# Reshaping a minibinder for a Pseudomonas helix-turn-helix regulator

The starting design was a 77-residue minibinder that laid a strand and helices against its target, a helix-turn-helix transcriptional regulator from Pseudomonas.

Starting binder: DDDELEIFVLGVFDPTVYKLLAEIRRMIRERRKKKKGKKGDKEIDAIIKELVALLRALIRSNARNNSFFFSSVDDSN

Target: MDMIGQMGYGAEDEEEVRSIVLSVQERIRLGRITLGDAVRLLRNDVLKMNQDDFAKQCKISRRTLSQFELGCGNPTMHTVNSVLEQFGLTLCIGRRGDQHMRHNNDRATKID

Structure prediction before any mutation:
Amino acid sequence: MDMIGQMGYGAEDEEEVRSIVLSVQERIRLGRITLGDAVRLLRNDVLKMNQDDFAKQCKISRRTLSQFELGCGNPTMHTVNSVLEQFGLTLCIGRRGDQHMRHNNDRATKID
Amino acid sequence: DDDELEIFVLGVFDPTVYKLLAEIRRMIRERRKKKKGKKGDKEIDAIIKELVALLRALIRSNARNNSFFFSSVDDSN
Repeated sequence: MDMIGQMGYGAEDEEEVRSIVLSVQERIRLGRITLGDAVRLLRNDVLKMNQDDFAKQCKISRRTLSQFELGCGNPTMHTVNSVLEQFGLTLCIGRRGDQHMRHNNDRATKID
Repeated sequence: DDDELEIFVLGVFDPTVYKLLAEIRRMIRERRKKKKGKKGDKEIDAIIKELVALLRALIRSNARNNSFFFSSVDDSN
């Protein structure tokens, strides 16, 4: 039996997934990629699913998923959350002054 | 300006998320090996659904505990 690494799915898969998710989250935060790009990357690199299978998992049409990933269309908030929740992410709506919804650091920044 | 609504993305700090995602990835890999129509397909699909439900529960729990990551979803596209 080789170093279980090729059959090991615990620590190595977990670390790879963590690295990918954190990188994608940071790029969204910085405005470097669109949300659609983020989902495409996470679908491909974390879950390794094609659009047909992933759309079925999210309970949306493949066309809806494709348009979302391309930045086209007009997805509802429900659709966006259904997709993001597959990766432990979700959308929130808040007011600019709402510290509870945005974490207090956003309010402390000199943007305002 | 305080009345202006914004949309942002929450992520979960809890490392359990990455364990769940790795397990979901593993189950998807198993499903592909079976190809189609076997009795194991439905069982694997049910496990994936339960793992996703756990992810959703973690999101809600972390939001209440104020242990979450913020991202902006402004008109970058």

All structures and outcomes here were computed; none was measured.

The binder's strand paired through backbone hydrogen bonds with target T90, C92 and G94. Its first helix covered hydrophobic target residues including V17, V46 and F87, and its second lay against target E85 and Q86. Each candidate was compared with the working design, the best so far.

## D to L at position 2, L to Y at 5, R to V at 29, F to D at 70

The modelled interaction got weaker. Binder R29's salt bridge to target D13 disappeared, as did the packing of L5 and F70 against target I93 and M101. Position 2 stayed free. The pose shifted, and contacts gained elsewhere apparently did not compensate.

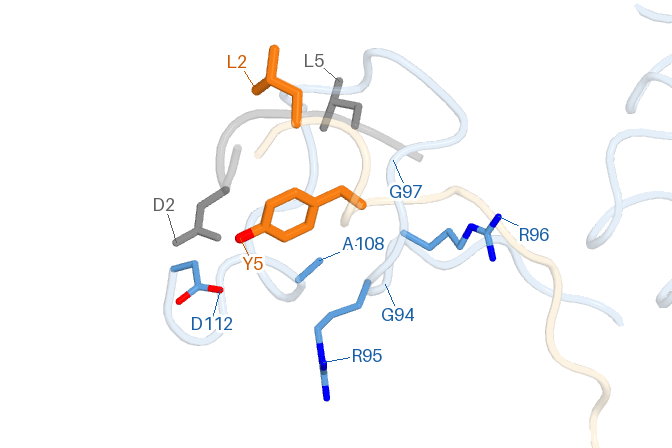
L to Y at position 5 and D to L at 2, with target G94–G97 (old side chains gray, new orange, target blue). Each close-up shows one of several predicted models, with close polar atoms joined by dashes; the text follows the consensus of the predictions, so the two can differ.

## V to L at position 12, V to H at 52, L to R at 55

This candidate greatly underperformed in silico and could not be placed reliably. Binder V52 had rested against target Q86, with V12 and L55 grazing the same region. Larger or more polar side chains may have fitted poorly there.

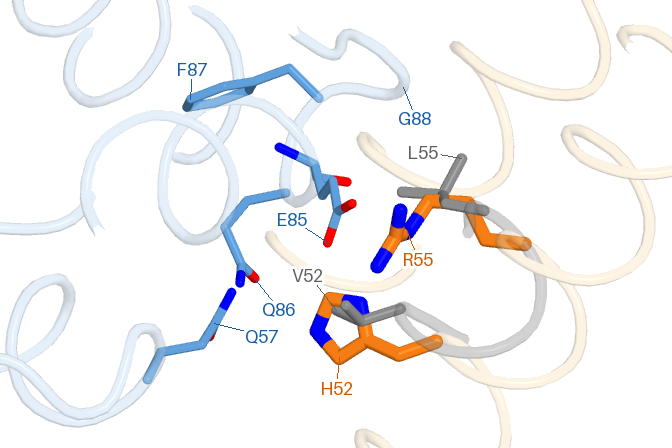
L to R at position 55 and V to H at 52, with target Q57 and E85–G88.

## I to L at position 7, I to A at 48

The pair was predicted to be very harmful, leaving the binding pose uncertain. Binder I7 had touched target L91, while I48 only brushed target Q57. Those contacts did not explain so large a loss.

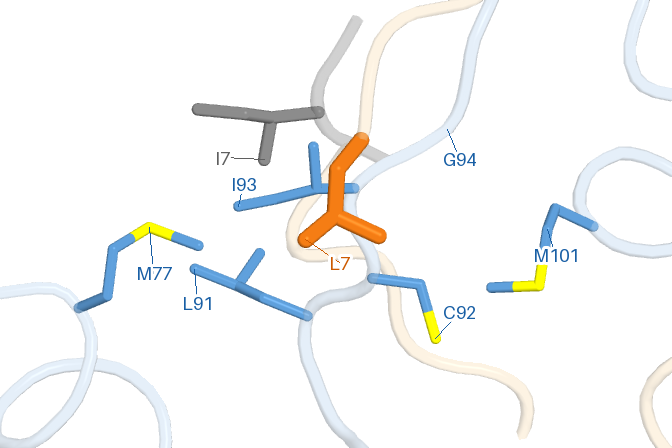
I to L at position 7, with target M77 and L91–G94.

## L to I at position 10, R to N at 25

These mutations were expected to reduce affinity sharply, and no dependable pose emerged. Binder R25 had formed salt bridges with target D13 and E16 and hydrogen bonds to the backbone of target D45 and V46. Short, neutral asparagine probably could not sustain that network, although position 10 changed too.

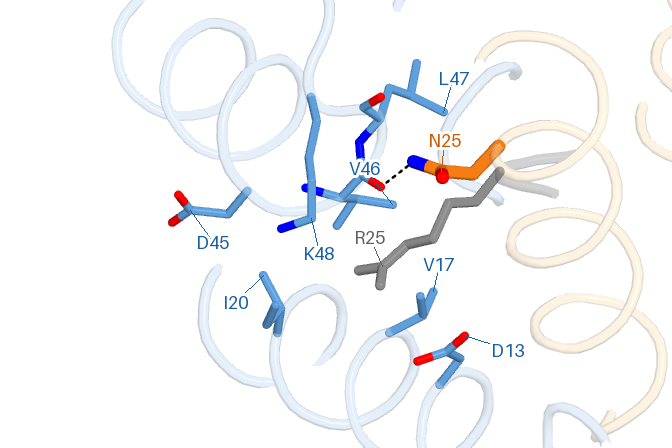
R to N at position 25, with target D13, D45 and V46.

## L to K at position 10, F to Y at 68, F to I at 70

The candidate underperformed in silico, with no clear placement. Binder L10 had leaned on target C92 and F70 on target M101, while F68 had no steady partner. Disturbed packing was one possible cause.

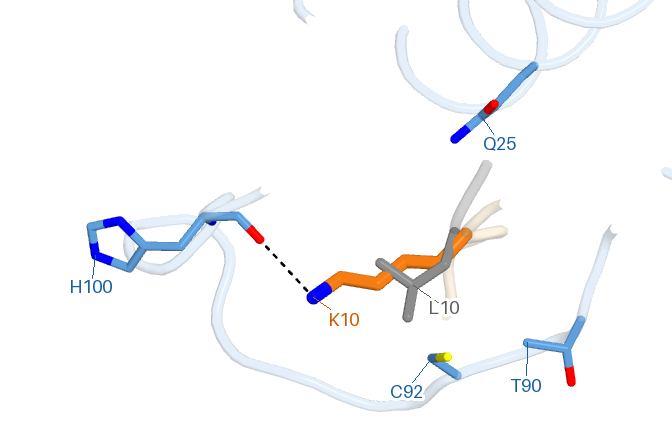
L to K at position 10, with target T90 and C92.

## L to Q at position 10, I to V at 28, I to V at 59

Here the modelled interaction got stronger, and all three mutations entered the working design. Binder Q10 kept the backbone bond to target T90 but not the packing against C92. Binder V28 traded target L47 for K48, and V59 released target L89 and T90.

As the pose shifted, binder R31 gained a salt bridge to target D53 and binder L55 met target Q86, though binder E6 lost its bridge to target R96. The smaller valines may have let the helices resettle, but no mutation was tested alone.

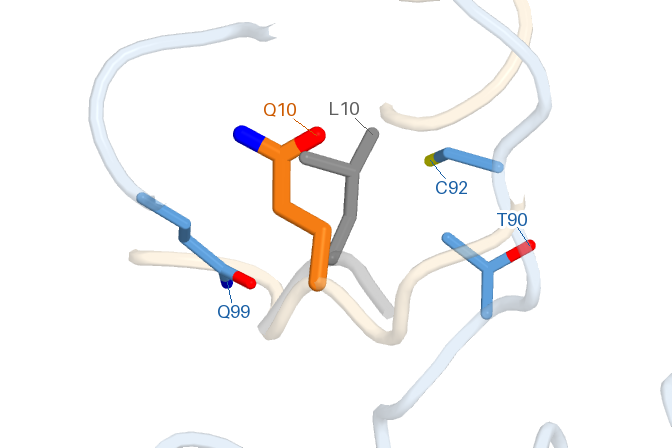
L to Q at position 10, with target T90, C92 and Q99.

## V to Y at position 17, R to Y at 29

The modelled interaction became far weaker, with no trustworthy pose. Tyrosine lacked the charge for binder R29's salt bridge to target D13, and a ring replacing binder V17 may have crowded target F87 and G88, which valine had only skimmed.

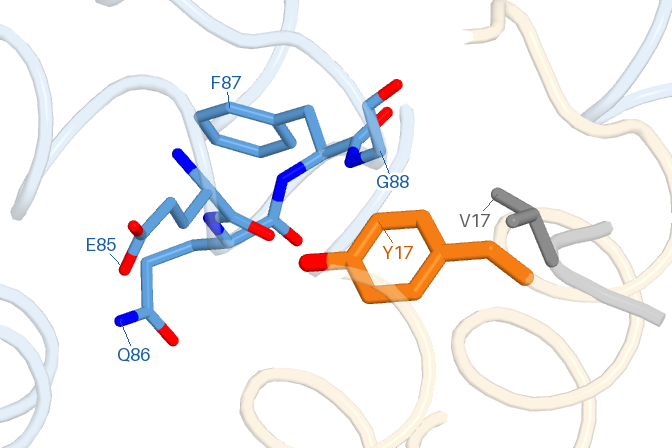
V to Y at position 17, with target E85–G88.

## E to D at position 4, F to Y at 8

These mutations were predicted to be harmless but no advance, and were not kept. Binder D4 gained a backbone bond to target R96, and Y8 extended its packing from target C92 to I93 and G94. More contacts did not mean a better prediction.

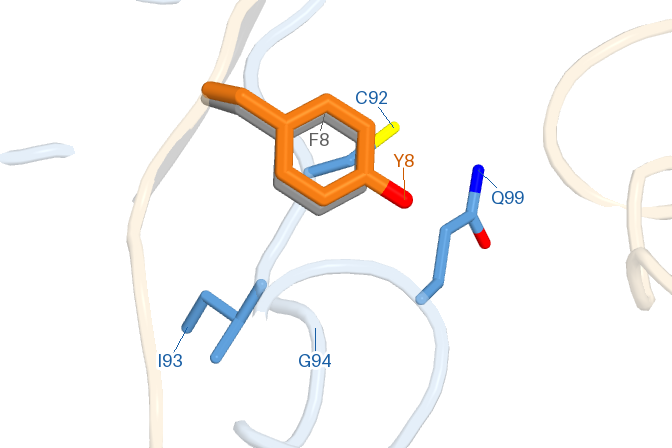
F to Y at position 8, with target C92–G94 and Q99.

## P to G at position 15, K to E at 19, R to M at 31

This set underperformed badly in silico, its placement unresolved. Binder K19 had lain against target E14, so glutamate may have introduced repulsion. Methionine could not replace binder R31's salt bridge to target D53, and glycine may have loosened the first helix.

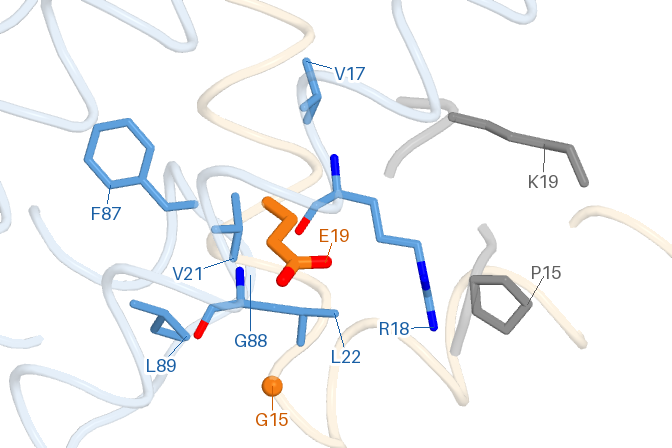
K to E at position 19 and P to G at 15, with target V17, R18 and V21.

## E to L at position 6, F to M at 8, I to A at 48, R to K at 60

Affinity was expected to fall steeply, and no convincing pose remained. Binder E6 and F8 had paired with the target's strand, and R60 had formed a salt bridge with target E85. Alanine at position 48 had now appeared in two heavy losses, though never alone.

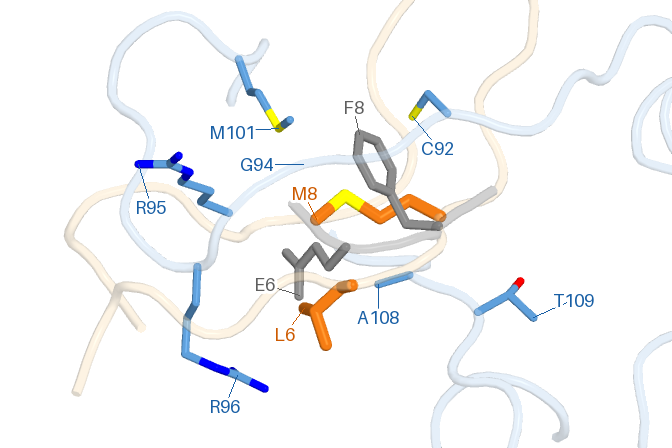
F to M at position 8 and E to L at 6, with target C92, G94 and R96.

## G to V at position 11, K to N at 34, R to L at 56, A to K at 63

This candidate outperformed the working design in silico and replaced it. Where glycine had made little contact, binder V11 nestled against target L22, Q25 and L89, plausibly filling a partly hydrophobic gap. Binder L56 exchanged a salt bridge to target E85 for packing against E85 and Q86, and removed a positive charge near target K59. Binder N34 and K63 had no steady partners, making the other mutations likelier contributors.

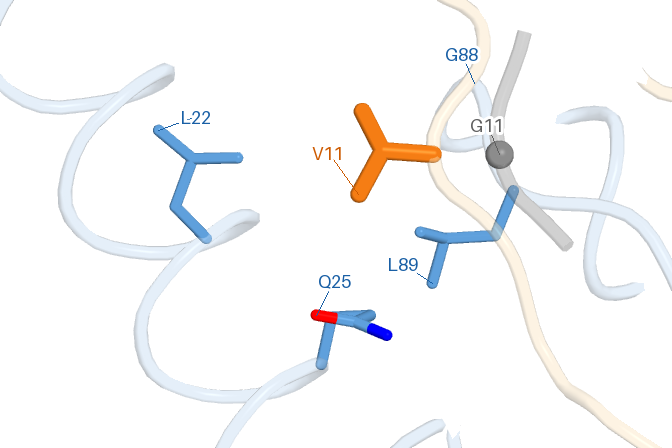
G to V at position 11, with target L22, Q25 and L89.

## F to Y at position 8, F to D at 13

The pair was expected to enhance affinity and was carried forward. Binder F13 had touched target R102; the aspartate instead formed a salt bridge with target R18. Binder Y8 kept its backbone bond to target C92 and reached target I93 and Q99. Since tyrosine had earlier been part of a neutral pair, the salt bridge seemed the likelier cause.

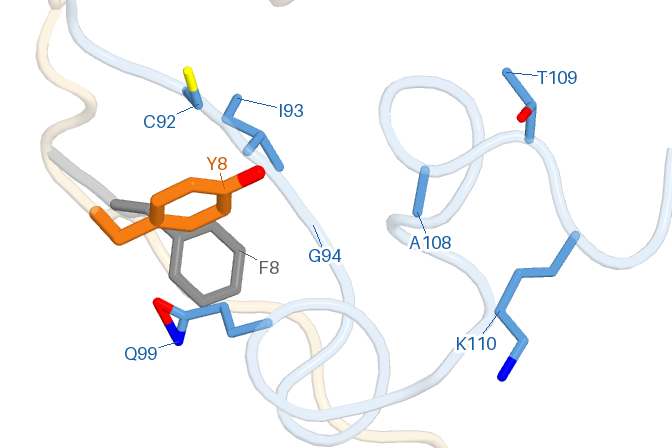
F to Y at position 8, with target C92, I93 and Q99.

## D to Q at position 13, L to K at 21, V to T at 28, N to Y at 66

Together these were predicted to be severely harmful, and the binder had no reliable position. Its L21 had sat among target V17, V46 and F87, where burying lysine's charge would probably be costly. The candidate also gave up the charge that paired with target R18.

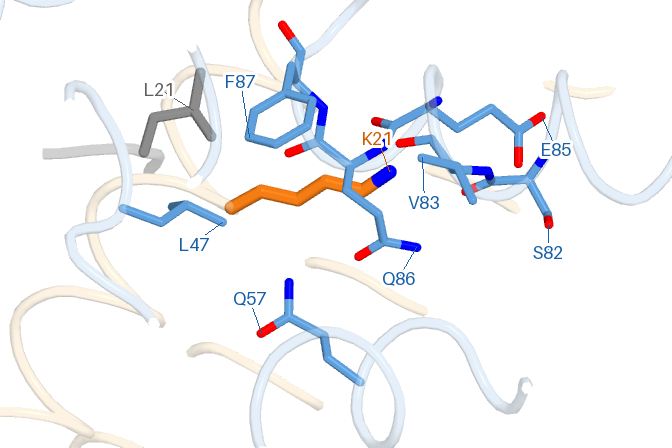
L to K at position 21, with target L47, Q86 and F87.

## L to Y at position 5, R to A at 26, N to E at 65

The modelled interaction was essentially unchanged, so the working design stood. Binder Y5 added packing against target I93 and a hydrogen bond to target R95, while positions 26 and 65 stayed peripheral. Binder R25 lost its bond to target V46's backbone, perhaps offsetting the gain.

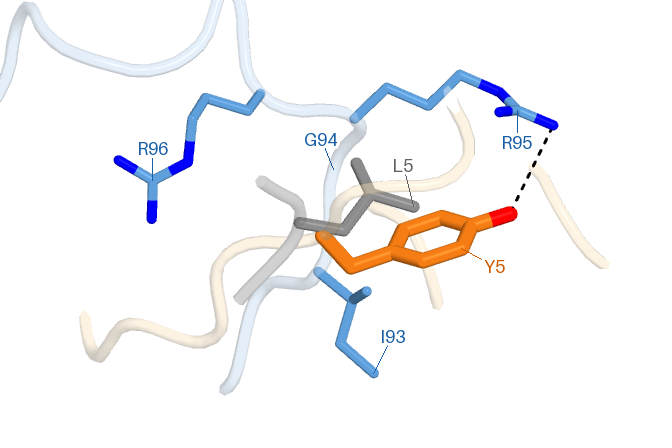
L to Y at position 5, with target I93–R96.

## I to V at position 7, V to N at 9, L to E at 56, R to Y at 60

In silico this candidate underperformed heavily, yielding no credible pose. Binder V9 had contacted target I28 and L89, probably poor company for asparagine. Near target E85, the binder gained a negative charge and lost R60's positive one, which may have turned attraction into repulsion.

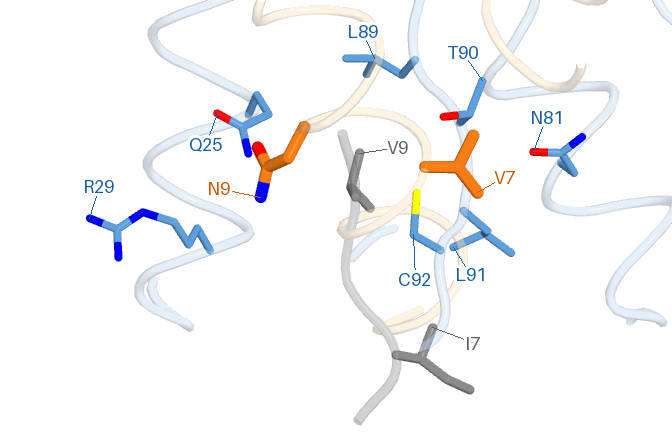
V to N at position 9 and I to V at 7, with target Q25 and L89–C92.

## D to S at position 2, V to Y at 9, V to H at 59, S to W at 67

The modelled interaction got much weaker, and the pose moved. Binder Y9 met target L35, L84 and L91 in place of I28 and L89, while binder I7 lost target M77 and V11 lost target L22. The bulky ring may have displaced the strand, although binder H59 also changed contacts, adding target T90. Positions 2 and 67 had no steady partners.

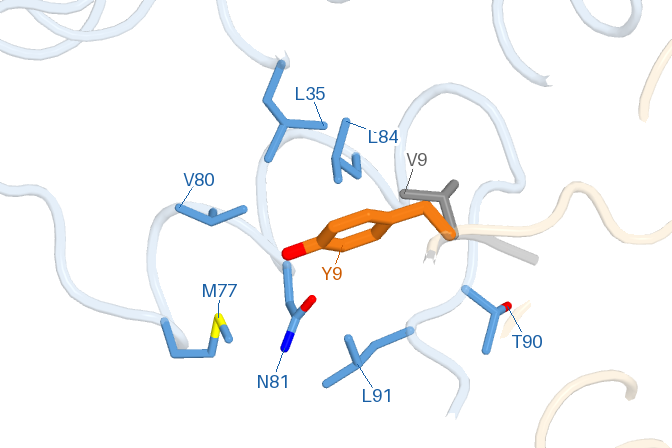
V to Y at position 9, with target L35, L84 and L91.

## What the target wanted

The best design overall was the candidate that added F to Y at position 8 and F to D at 13 to the mutations kept at 10, 11, 28, 34, 56, 59 and 63. It far outperformed the start in silico, with a confidently predicted interface.

Final binder: DDDELEIYVQVVDDPTVYKLLAEIRRMVRERRKNKKGKKGDKEIDAIIKELVALLLALVRSNKRNNSFFFSSVDDSN

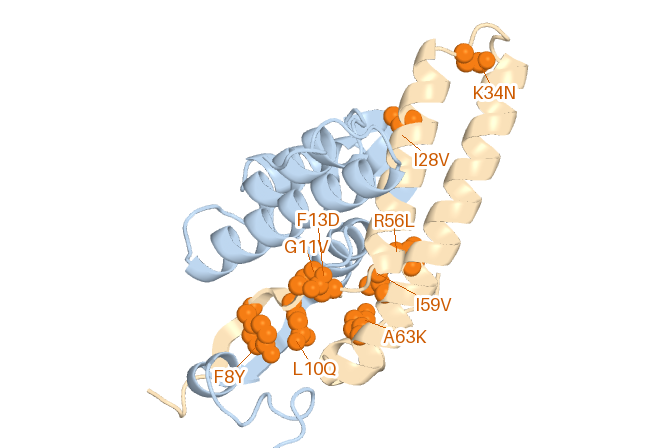
The final complex, with the target pale blue, the binder pale orange and mutated side chains as orange spheres.

Because mutations came in groups, the lessons for single positions remained inferences. The predictions favored a binder strand paired with the target's through positions 4, 6, 8, 10 and 12, with an aromatic ring at 8. Modest hydrophobic side chains at 7, 9 and 11 met target M77, I28, L89 and L22, and an acid at 13 answered target R18.

On the first helix, they favored leucine at 21 against target V17, V46 and F87, and arginine at 25 against target D13 and E16. On the second, they favored aliphatic residues at 52, 55, 56 and 59, with positive charges at 60 and 63 beside target E85.

They disfavored candidates that put charged or polar groups at 9 or 21, bulky rings at 9 or 17, or acids beside target E14 and E85, as well as those that gave up binder R25, R29 or I48.